Nanobody substitutions against an Elusimicrobiota FMN reductase-like protein

The surface covered by the nanobody comprised a strand, a helix and nearby loops of the target, an NADPH-dependent FMN reductase-like domain-containing protein from unclassified Elusimicrobiota. All structures and binding outcomes here were computed, and none was measured.

Target sequence: MKLLAIYGSPRENGNTDILLNEAVKVAGTNKYAVEKLFIRDLNIKPCRGCRACDTTGNCVIFDDMTAKVYPLLETCDIVVISSPVFYYGLPGHLKCMIDRAQCFWAKKYLIKSQISNLKFEIERRGGFICAGATKGEKLFDGVRLTVKYFYDSFNIKYAEELFVRRVDQKGEVLAVDAVKDAYEFGKKITA

Starting nanobody: QVQLQESGGGLVQAGGSLRLSCAASGSLSSMNMLGWYRQAPGKQRELVAVIISGRTMYADSVKGRFTISRDNAKNTVYLQMDSLRPEDTAVYYCNAFSIGSRTKDYWGQGTQVTVSS

Backbone model:
């Protein structure tokens, strides 16, 4: 079984990178192979809203989303995304990947094909690890919806979340004891 | 560890053909994606052709003119480039990508293709 870990932060080794690395430590003991994908290292052009995928189920843009991201999203049993909050949303580079899911939404809801959980022994599960600098109650409401609907396009159930408030500079997540919570998140998503 | 080395680049007139080869130091049969990228001067590197799970896919700019293939016995990936145009001038890079227990992303050093008008 395979777990895809998507590192959505533009900042290498930031707080959400630390959390996701901790969360995947238990995956090997639960017989999950971990695939790591760093959005900051990929050239993913934004969706242009052309709607060409409505009839084909395929995006016409031919880039790293095509070569590296879609194959992983189609084959991994578990997907976990980590990201900071940028302006109550996802960072722009990660959002480019999110918006490029439109062709899978079209497959599912317009064409009504390519919805195949039969090749998976378990229900596909998705997790979301997110951190923000403030304490506001609604800090994560928008990003939660965004990731949940992204997962829906791939027939992935939104199953587990870890949200960490009041972290901004690299390493601050270590001071708020969130690393233990990340490990528990990893245990739950791979159970 | 896999090392990739491209060959077969050079100078060719518009309308001509070239065959690029990418020799691997290790087995390519375990790779989920094999591809060719190119980078023209002052531009970003772009995906040109790819083999993913036995399927071939091409950028619109090269469809019908370029053909990607592989020979597992020789551990080699090929790019046959026909009907070449000046805008195909670039450094061409071979890429191998594995989805296995760790994502492995291997790049060649590149080979120059120059298409004269």
């Amino acid at each position: 079984m395979k777990l895809l870990a998507i590192y959505g932060s533009p900042r290498e080794n930031g707080n959400t990178d630390i959390l996701l690395n901790e969360a995947v430590k238990v995956a090997g003991t639960n017989k999950y192979a971990v695939e790591k994908l760093f959005i900051r290292d990929l050239n993913i052009k934004p969706c242009r809203g052309c709607r060409a995928c409505d009839t084909t189920g395929n995006c016409v843009i031919f880039d790293d989303m095509t070569a590296k991201v879609y194959p992983l999203l189609e084959t991994c049993d578990i997907v976990v995304i980590s990201s900071p909050v940028f302006y109550y949303g996802l960072p722009g580079h990660l959002k480019c990947m999110i918006d490029r899911a439109q062709c899978f939404w079209a497959k599912k809801y317009l064409i009504k094909s390519q919805i195949s959980n039969l090749k998976f022994e378990i229900e596909r599960r998705g997790g979301f690890i997110c951190a923000g600098a403030t304490k506001g109650e609604k800090l994560f409401d928008g990003v939660r919806l965004t990731v949940k609907y992204f997962y829906d396009s791939f027939n992935i159930k939104y199953a587990e979340e870890l949200f960490v408030r009041r972290v901004d500079q690299k390493g601050e997540v270590l001071a708020v004891d969130a690393v233990k919570d990340a490990y528990e998140f990893g245990k739950k998503i791979t159970a | 560890q896999v090392q990739l080395q491209e060959s077969g680049g050079g100078l060719v007139q518009a309308g001509g053909s070239l065959r690029l080869s990418c020799a691997a130091s290790g087995s390519l049969s375990s790779m989920n994606m094999l591809g060719w990228y190119r980078q023209a001067p002052g531009k970003q590197r772009e995906l040109v052709a790819v083999i993913i799970s036995g399927r071939t896919m091409y950028a619109d700019s090269v469809k019908g003119r370029f053909t990607i293939s592989r020979d597992n016995a020789k551990n080699t990936v090929y790019l046959q480039m026909d009907s070449l145009r000046p805008e195909d001038t670039a450094v061409y890079y071979c890429n191998a990508f594995s989805i296995g227990s760790r994502t492995k992303d291997y790049w060649g050093q590149g080979t120059q293709v120059t298409v004269s008008s």

Residues were numbered sequentially along each chain, without antibody numbering. Every substitution was in the nanobody, and each mutant was compared with the parent sequence, the best design up to that point.

The first mutant combined I52V in CDR2 with T103P/D105N in CDR3. The old residues had no assignable contacts, since the starting design could not be placed reliably. The mutant came out far ahead in the prediction and became the parent sequence. V52 rested on target P71, P103 lay against target K36 and F38, and N105 grazed target D41 and K68. Proline may have stiffened the loop, and asparagine removed a negative charge near target D41, but neither effect was isolated.

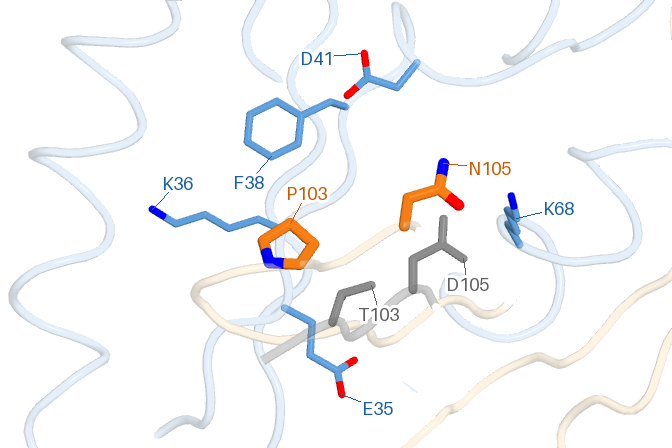
T103P/D105N near target K36, F38, D41 and K68, with old side chains gray, new ones orange and target residues blue. These views use one predicted model apiece and draw its polar contacts as dashes; only those that persist from model to model count as bonds in the text.

M57R/N95T/N105T changed a CDR2 methionine lying on target F62 and T66, and CDR3 asparagines that hydrogen-bonded to target K68 (N95) or brushed it (N105). It came out behind in the prediction. R57 kept only target F62, T95 had no stable partner, and binder M33 lost target K68. T105 now hydrogen-bonded to that lysine, apparently without making up for the losses.

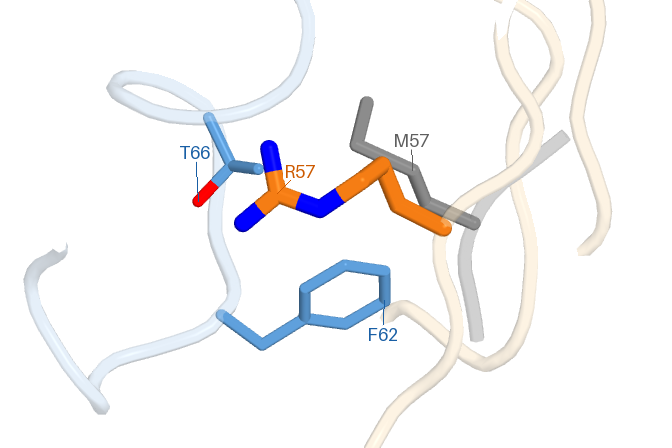
M57R beside target F62 and T66.

S53G/G100R/S101T/P103V altered S53, at the fringe of target P71, and the CDR3 stretch along the target strand. There, G100 and S101 formed backbone hydrogen bonds with target K36 and V34, and P103 touched target K36 and F38. The change was predicted to be very damaging, and no reliable binding mode remained. Disturbed backbone pairing was a plausible cause.

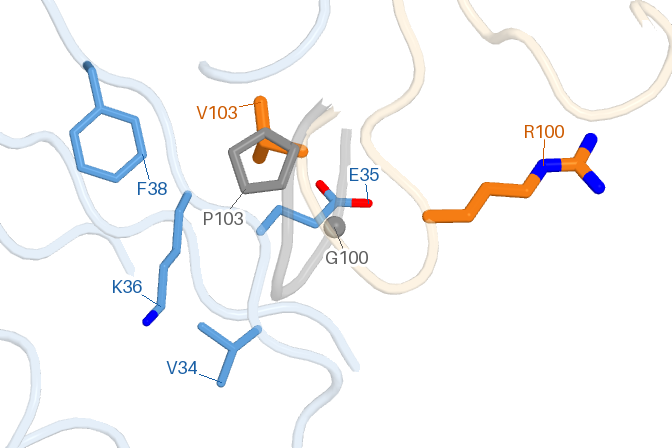
G100R/P103V superimposed on the parent's pose, with target V34, E35, K36 and F38.

In V50I/F97Y/I99D, the old V50 in CDR2 skimmed target F62 and A67, F97 leaned on target K68, and I99 contacted target E35, K36 and L72. This mutant fell far behind in the prediction and could not be placed with confidence. Aspartate probably suited neither the acidic E35 nor the nonpolar L72 of the target.

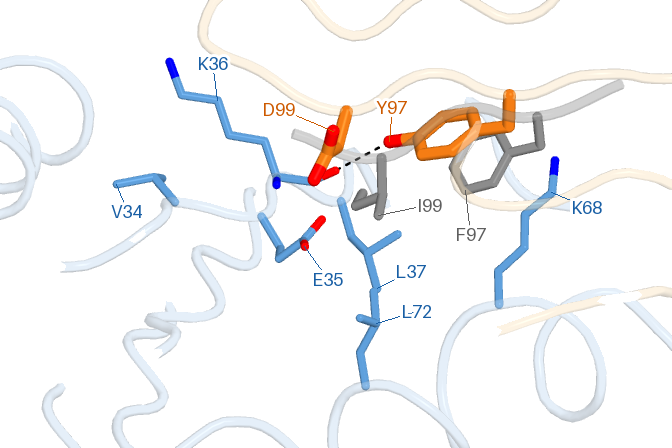
F97Y/I99D near target E35, K36, K68 and L72.

F97W/I99Y/S101L enlarged the residues on target K68 (F97), on target E35, K36 and L72 (I99), and opposite target V34 (S101). It was predicted to be tolerated, with no clear gain, so the parent stayed. W97 added target L37, Y99 kept target E35 and L72, and L101 added packing to its backbone bond with target V34. The site seemed to have room for larger side chains.

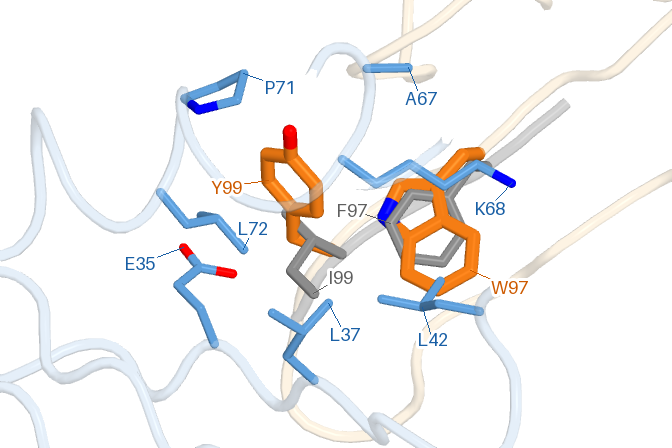
F97W/I99Y among target E35, L37, K68 and L72.

Y58V/S101E/P103E replaced a CDR2 tyrosine that grazed target F62, the serine paired with target V34 and the proline on target K36 and F38. The prediction put it about level with the parent, which was retained. V58 still grazed target F62, and E101 kept the backbone bond, which requires no particular side chain. E103 held target F38 but sat near the like-charged target D41, at no evident net cost.

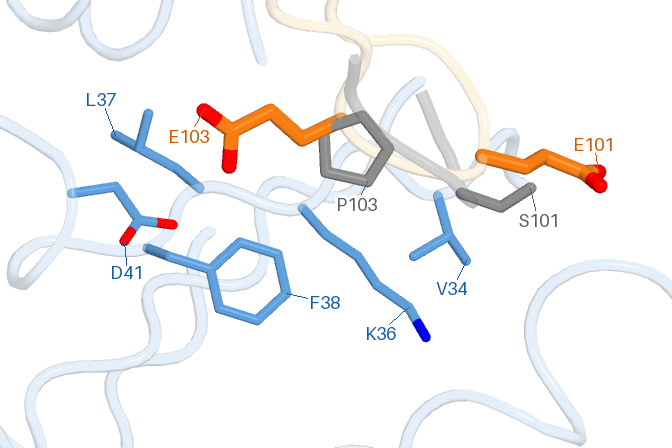
S101E/P103E with target V34, K36, F38 and D41.

M57K/F97W/I99Y/R102T again changed M57 (on target F62 and T66), F97 (on target K68) and I99 (on target E35, K36 and L72), along with R102, which had no lasting contact. It came out ahead in the prediction and became the parent sequence. K57 lay on target F62, W97 on target K68 and Y99 on target E35 and L72, while T102 stayed free. The same aromatic pair had brought no gain alongside S101L, so the accompanying substitutions probably mattered, although the contacts did not show how.

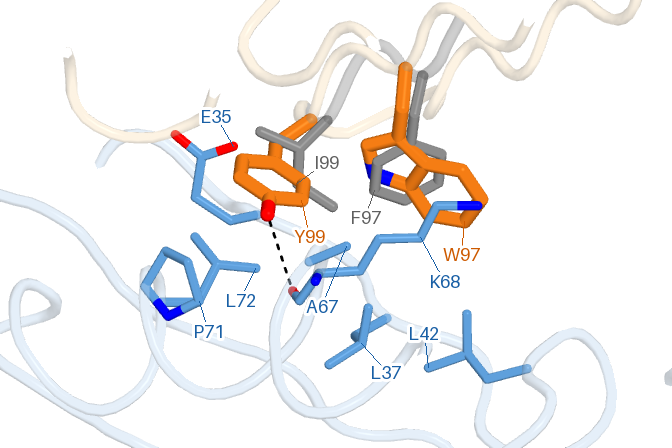
F97W/I99Y beside target E35, K68 and L72.

M33G/R55E/S101L removed a CDR1 methionine touching target A67 and K68, a CDR2 arginine without a steady partner, and the serine backbone-bonded to target V34. The combination was predicted to be advantageous and was carried forward as the parent sequence. G33 and E55 made no stable contact, and L101 packed against target V34 in place of the backbone bond. Binder V50 lost target F62, while W97 gained target A67, perhaps using space the methionine had vacated.

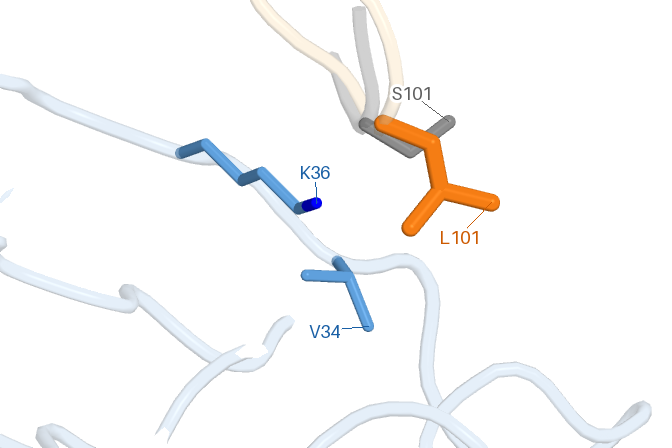
S101L next to target V34 and K36.

V52A/Y58R/Y99T/G100A changed V52 on target P71, Y58 at the edge of target F62, Y99 on target E35 and L72, and G100, whose backbone bonded to target E35 and K36. It came out far behind in the prediction. A52 and R58 kept the old contacts. T99 touched target L72 and hydrogen-bonded to target E35 and K36, and binder N32 also bonded to target E35. However, A100 only skimmed the strand, and P103 lost target F38. The new polar contacts apparently could not replace the aromatic ring and the earlier fit of the loop.

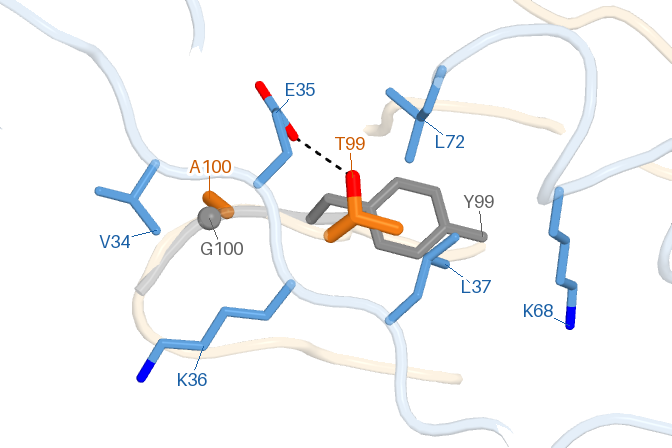
Y99T/G100A with target V34, E35, K36 and L72.

V52M/Y99Q/G100E also targeted the valine on target P71, the tyrosine on target E35 and L72, and the glycine bonded to the strand. Predicted to be strongly damaging, it yielded no dependable pose. Losing the ring and placing a glutamate near target E35 could both have contributed.

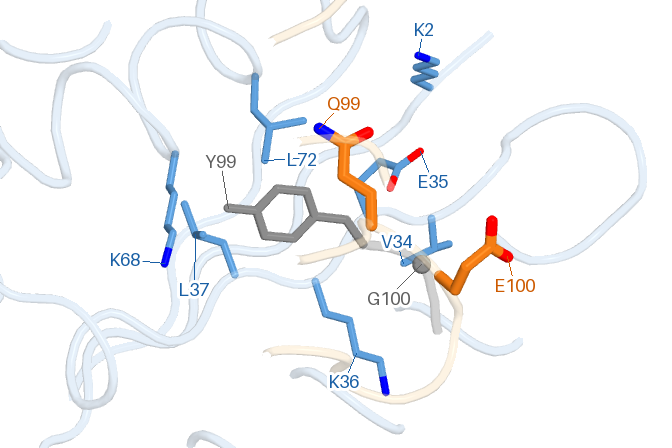
Y99Q/G100E overlaid on the parent's pose, near target E35, K36 and L72.

In V52A/K57F/Y99A, the outgoing residues touched target P71, target F62, and target E35 and L72, respectively. The prediction placed this mutant far behind. A52 and F57 kept their partners, but A99 reached only target E35. Although W97 picked up target L72, the hydrogen bonds from N95 to target K68 and from G100 to target E35 disappeared. A large residue at 99 may have helped hold its neighbours in position.

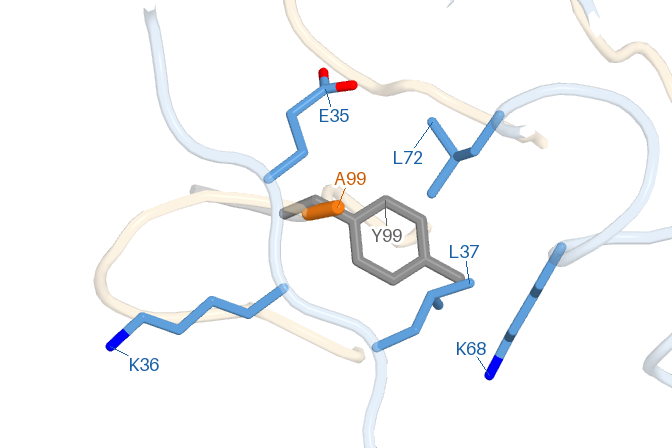
Y99A near target E35, K68 and L72.

G100R/L101G/P103S replaced the strand-bonded glycine, the leucine on target V34 and the proline on target K36 and F38. It was predicted to be tolerated and did not displace the parent. R100 made only glancing contact, but G101 formed a backbone bond with target V34, and S103 kept target F38. Y99 gave up packing on target E35 and bonded to the backbone of target K36, while binder N32 and Y37 hydrogen-bonded to target E35 and K68. G100R had earlier appeared in a mutant predicted to be far worse, so the flexible glycine beside it here may have let the loop pair differently.

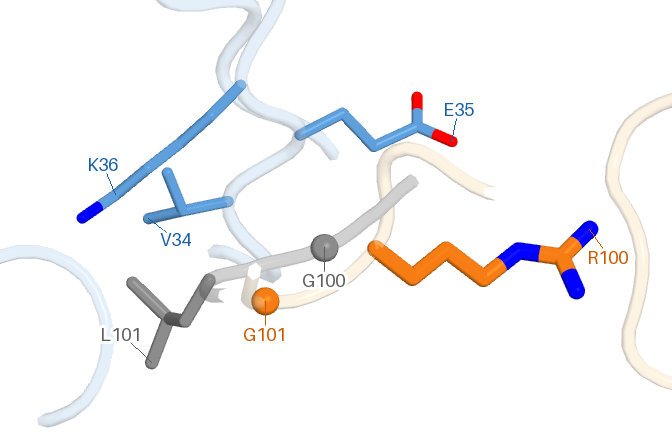
G100R/L101G along target V34, E35 and K36.

Y58F/Y99D/L101M altered the tyrosine brushing target F62, the tyrosine on target E35 and L72, and the leucine on target V34. The predicted damage was large. F58 still brushed target F62, and M101 backbone-bonded to target V34 and packed on both it and target K36. D99, though, lost the packing and sat close to target E35, and V50 lost target A67. Charge repulsion was a likely contributor, consistent with the earlier aspartate at 99.

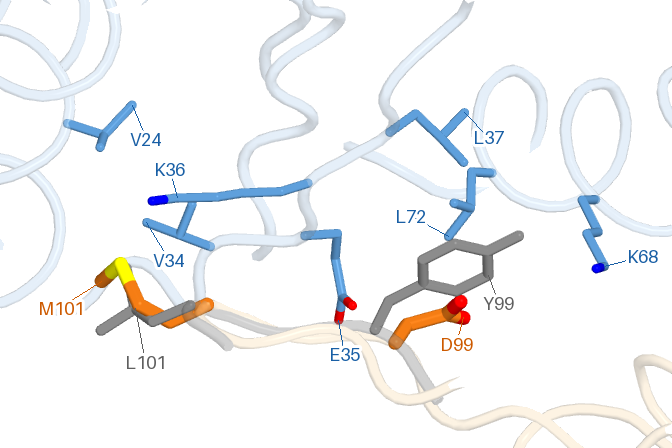
Y99D/L101M with target V34, E35, K36 and L72.

K57M/Y99I/L101G exchanged the residues on target F62, on target E35 and L72, and on target V34. It came out far behind in the prediction, with no credible placement. M57 and I99 had served in an earlier parent, and G101 in a tolerated mutant. Their effects therefore seemed to depend on context, perhaps because isoleucine no longer sufficed once M33 was gone.

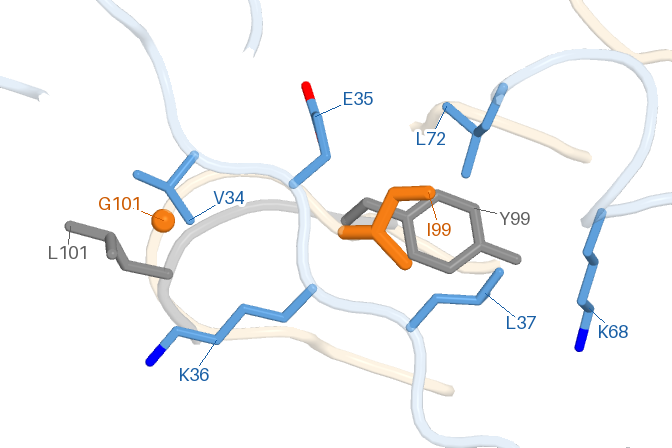
Y99I/L101G beside target V34, E35 and L72.

V50Y/Y99W/N105Y put large aromatics in place of V50 (on target A67), Y99 (on target E35 and L72) and N105 (just reaching target K68). It finished about even in the prediction, and the parent was kept. Y50 spread across target F62, T66 and A67, W99 contacted target K68 and L72, and Y105 contacted target L42 and K68. Binder Y37 also hydrogen-bonded to target K68. Tryptophan seemed a workable alternative at 99, but the broader coverage brought no predicted gain.

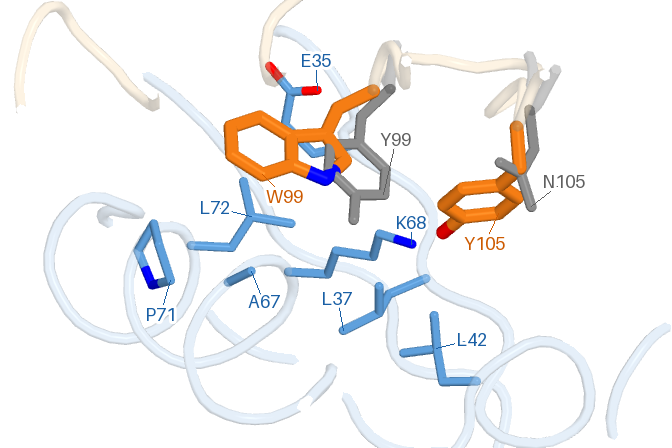
Y99W/N105Y among target L42, K68 and L72.

W97Y/G100Y/P103F changed the tryptophan on target A67 and K68, the glycine bonded to target E35 and K36, and the proline on target K36 and F38. It was predicted to be severely damaging. Y97 kept target K68 and bonded to the backbone of target A67, F103 covered target L37, F38, D41 and L42, and N105 bonded to target K68. Y100, however, lacked the glycine's hydrogen bonds, and L101 lost target V34. The added bulk probably pushed the loop off the strand.

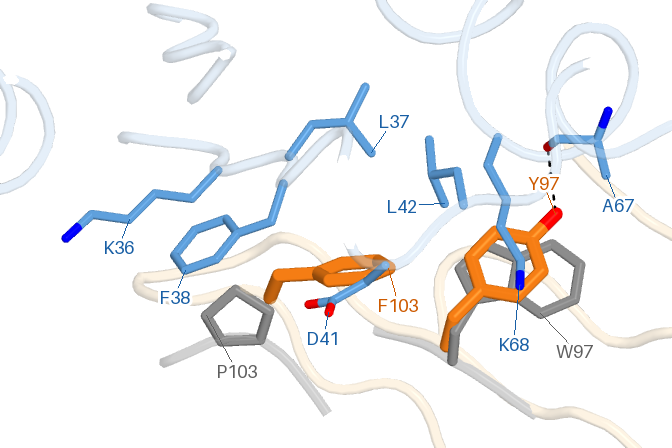
W97Y/P103F near target F38, L42, A67 and K68.

The best design overall was the parent sequence established by M33G/R55E/S101L, which also carried I52V/T103P/D105N and M57K/F97W/I99Y/R102T. It came out far ahead of the start in the prediction, with a confidently modelled interface.

Final nanobody: QVQLQESGGGLVQAGGSLRLSCAASGSLSSMNGLGWYRQAPGKQRELVAVIVSGETKYADSVKGRFTISRDNAKNTVYLQMDSLRPEDTAVYYCNAWSYGLTPKNYWGQGTQVTVSS

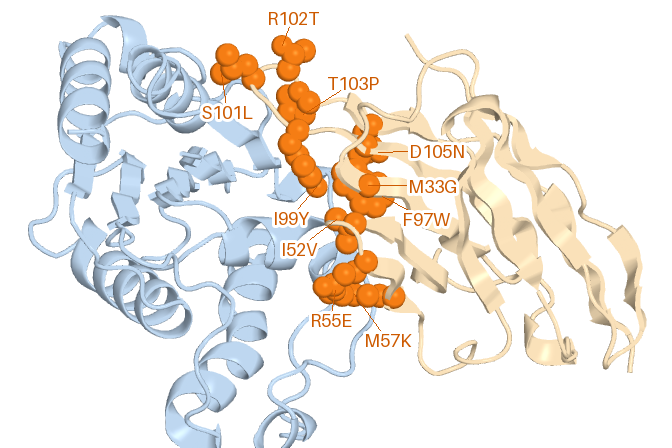
The whole final complex, with the target pale blue, the nanobody pale orange and side chains that differ from the start as orange spheres.

Against this target, the predictions favored a CDR3 backbone hydrogen-bonded to the target strand at V34 to K36. Glycine at binder 100 suited this, flanked by L101 on target V34 and P103 on target K36 and F38, although these flanking positions accepted several side chains. They also favored large aromatics, with tryptophan at 97 over target A67 and K68 and tyrosine or tryptophan at 99 against target L72. Binder N95 and framework Y37 supplied hydrogen bonds to target K68 and D64. Small nonpolar V50 and V52 met target A67 and P71, while L47, K57 and A59 covered target F62.

The predictions disfavored mutants with small, polar or acidic residues at 99, and those that replaced G100 unless the loop regained its backbone pairing. Extra contacts elsewhere did not rescue them. Because substitutions always came in groups, these preferences remained inferences about combinations.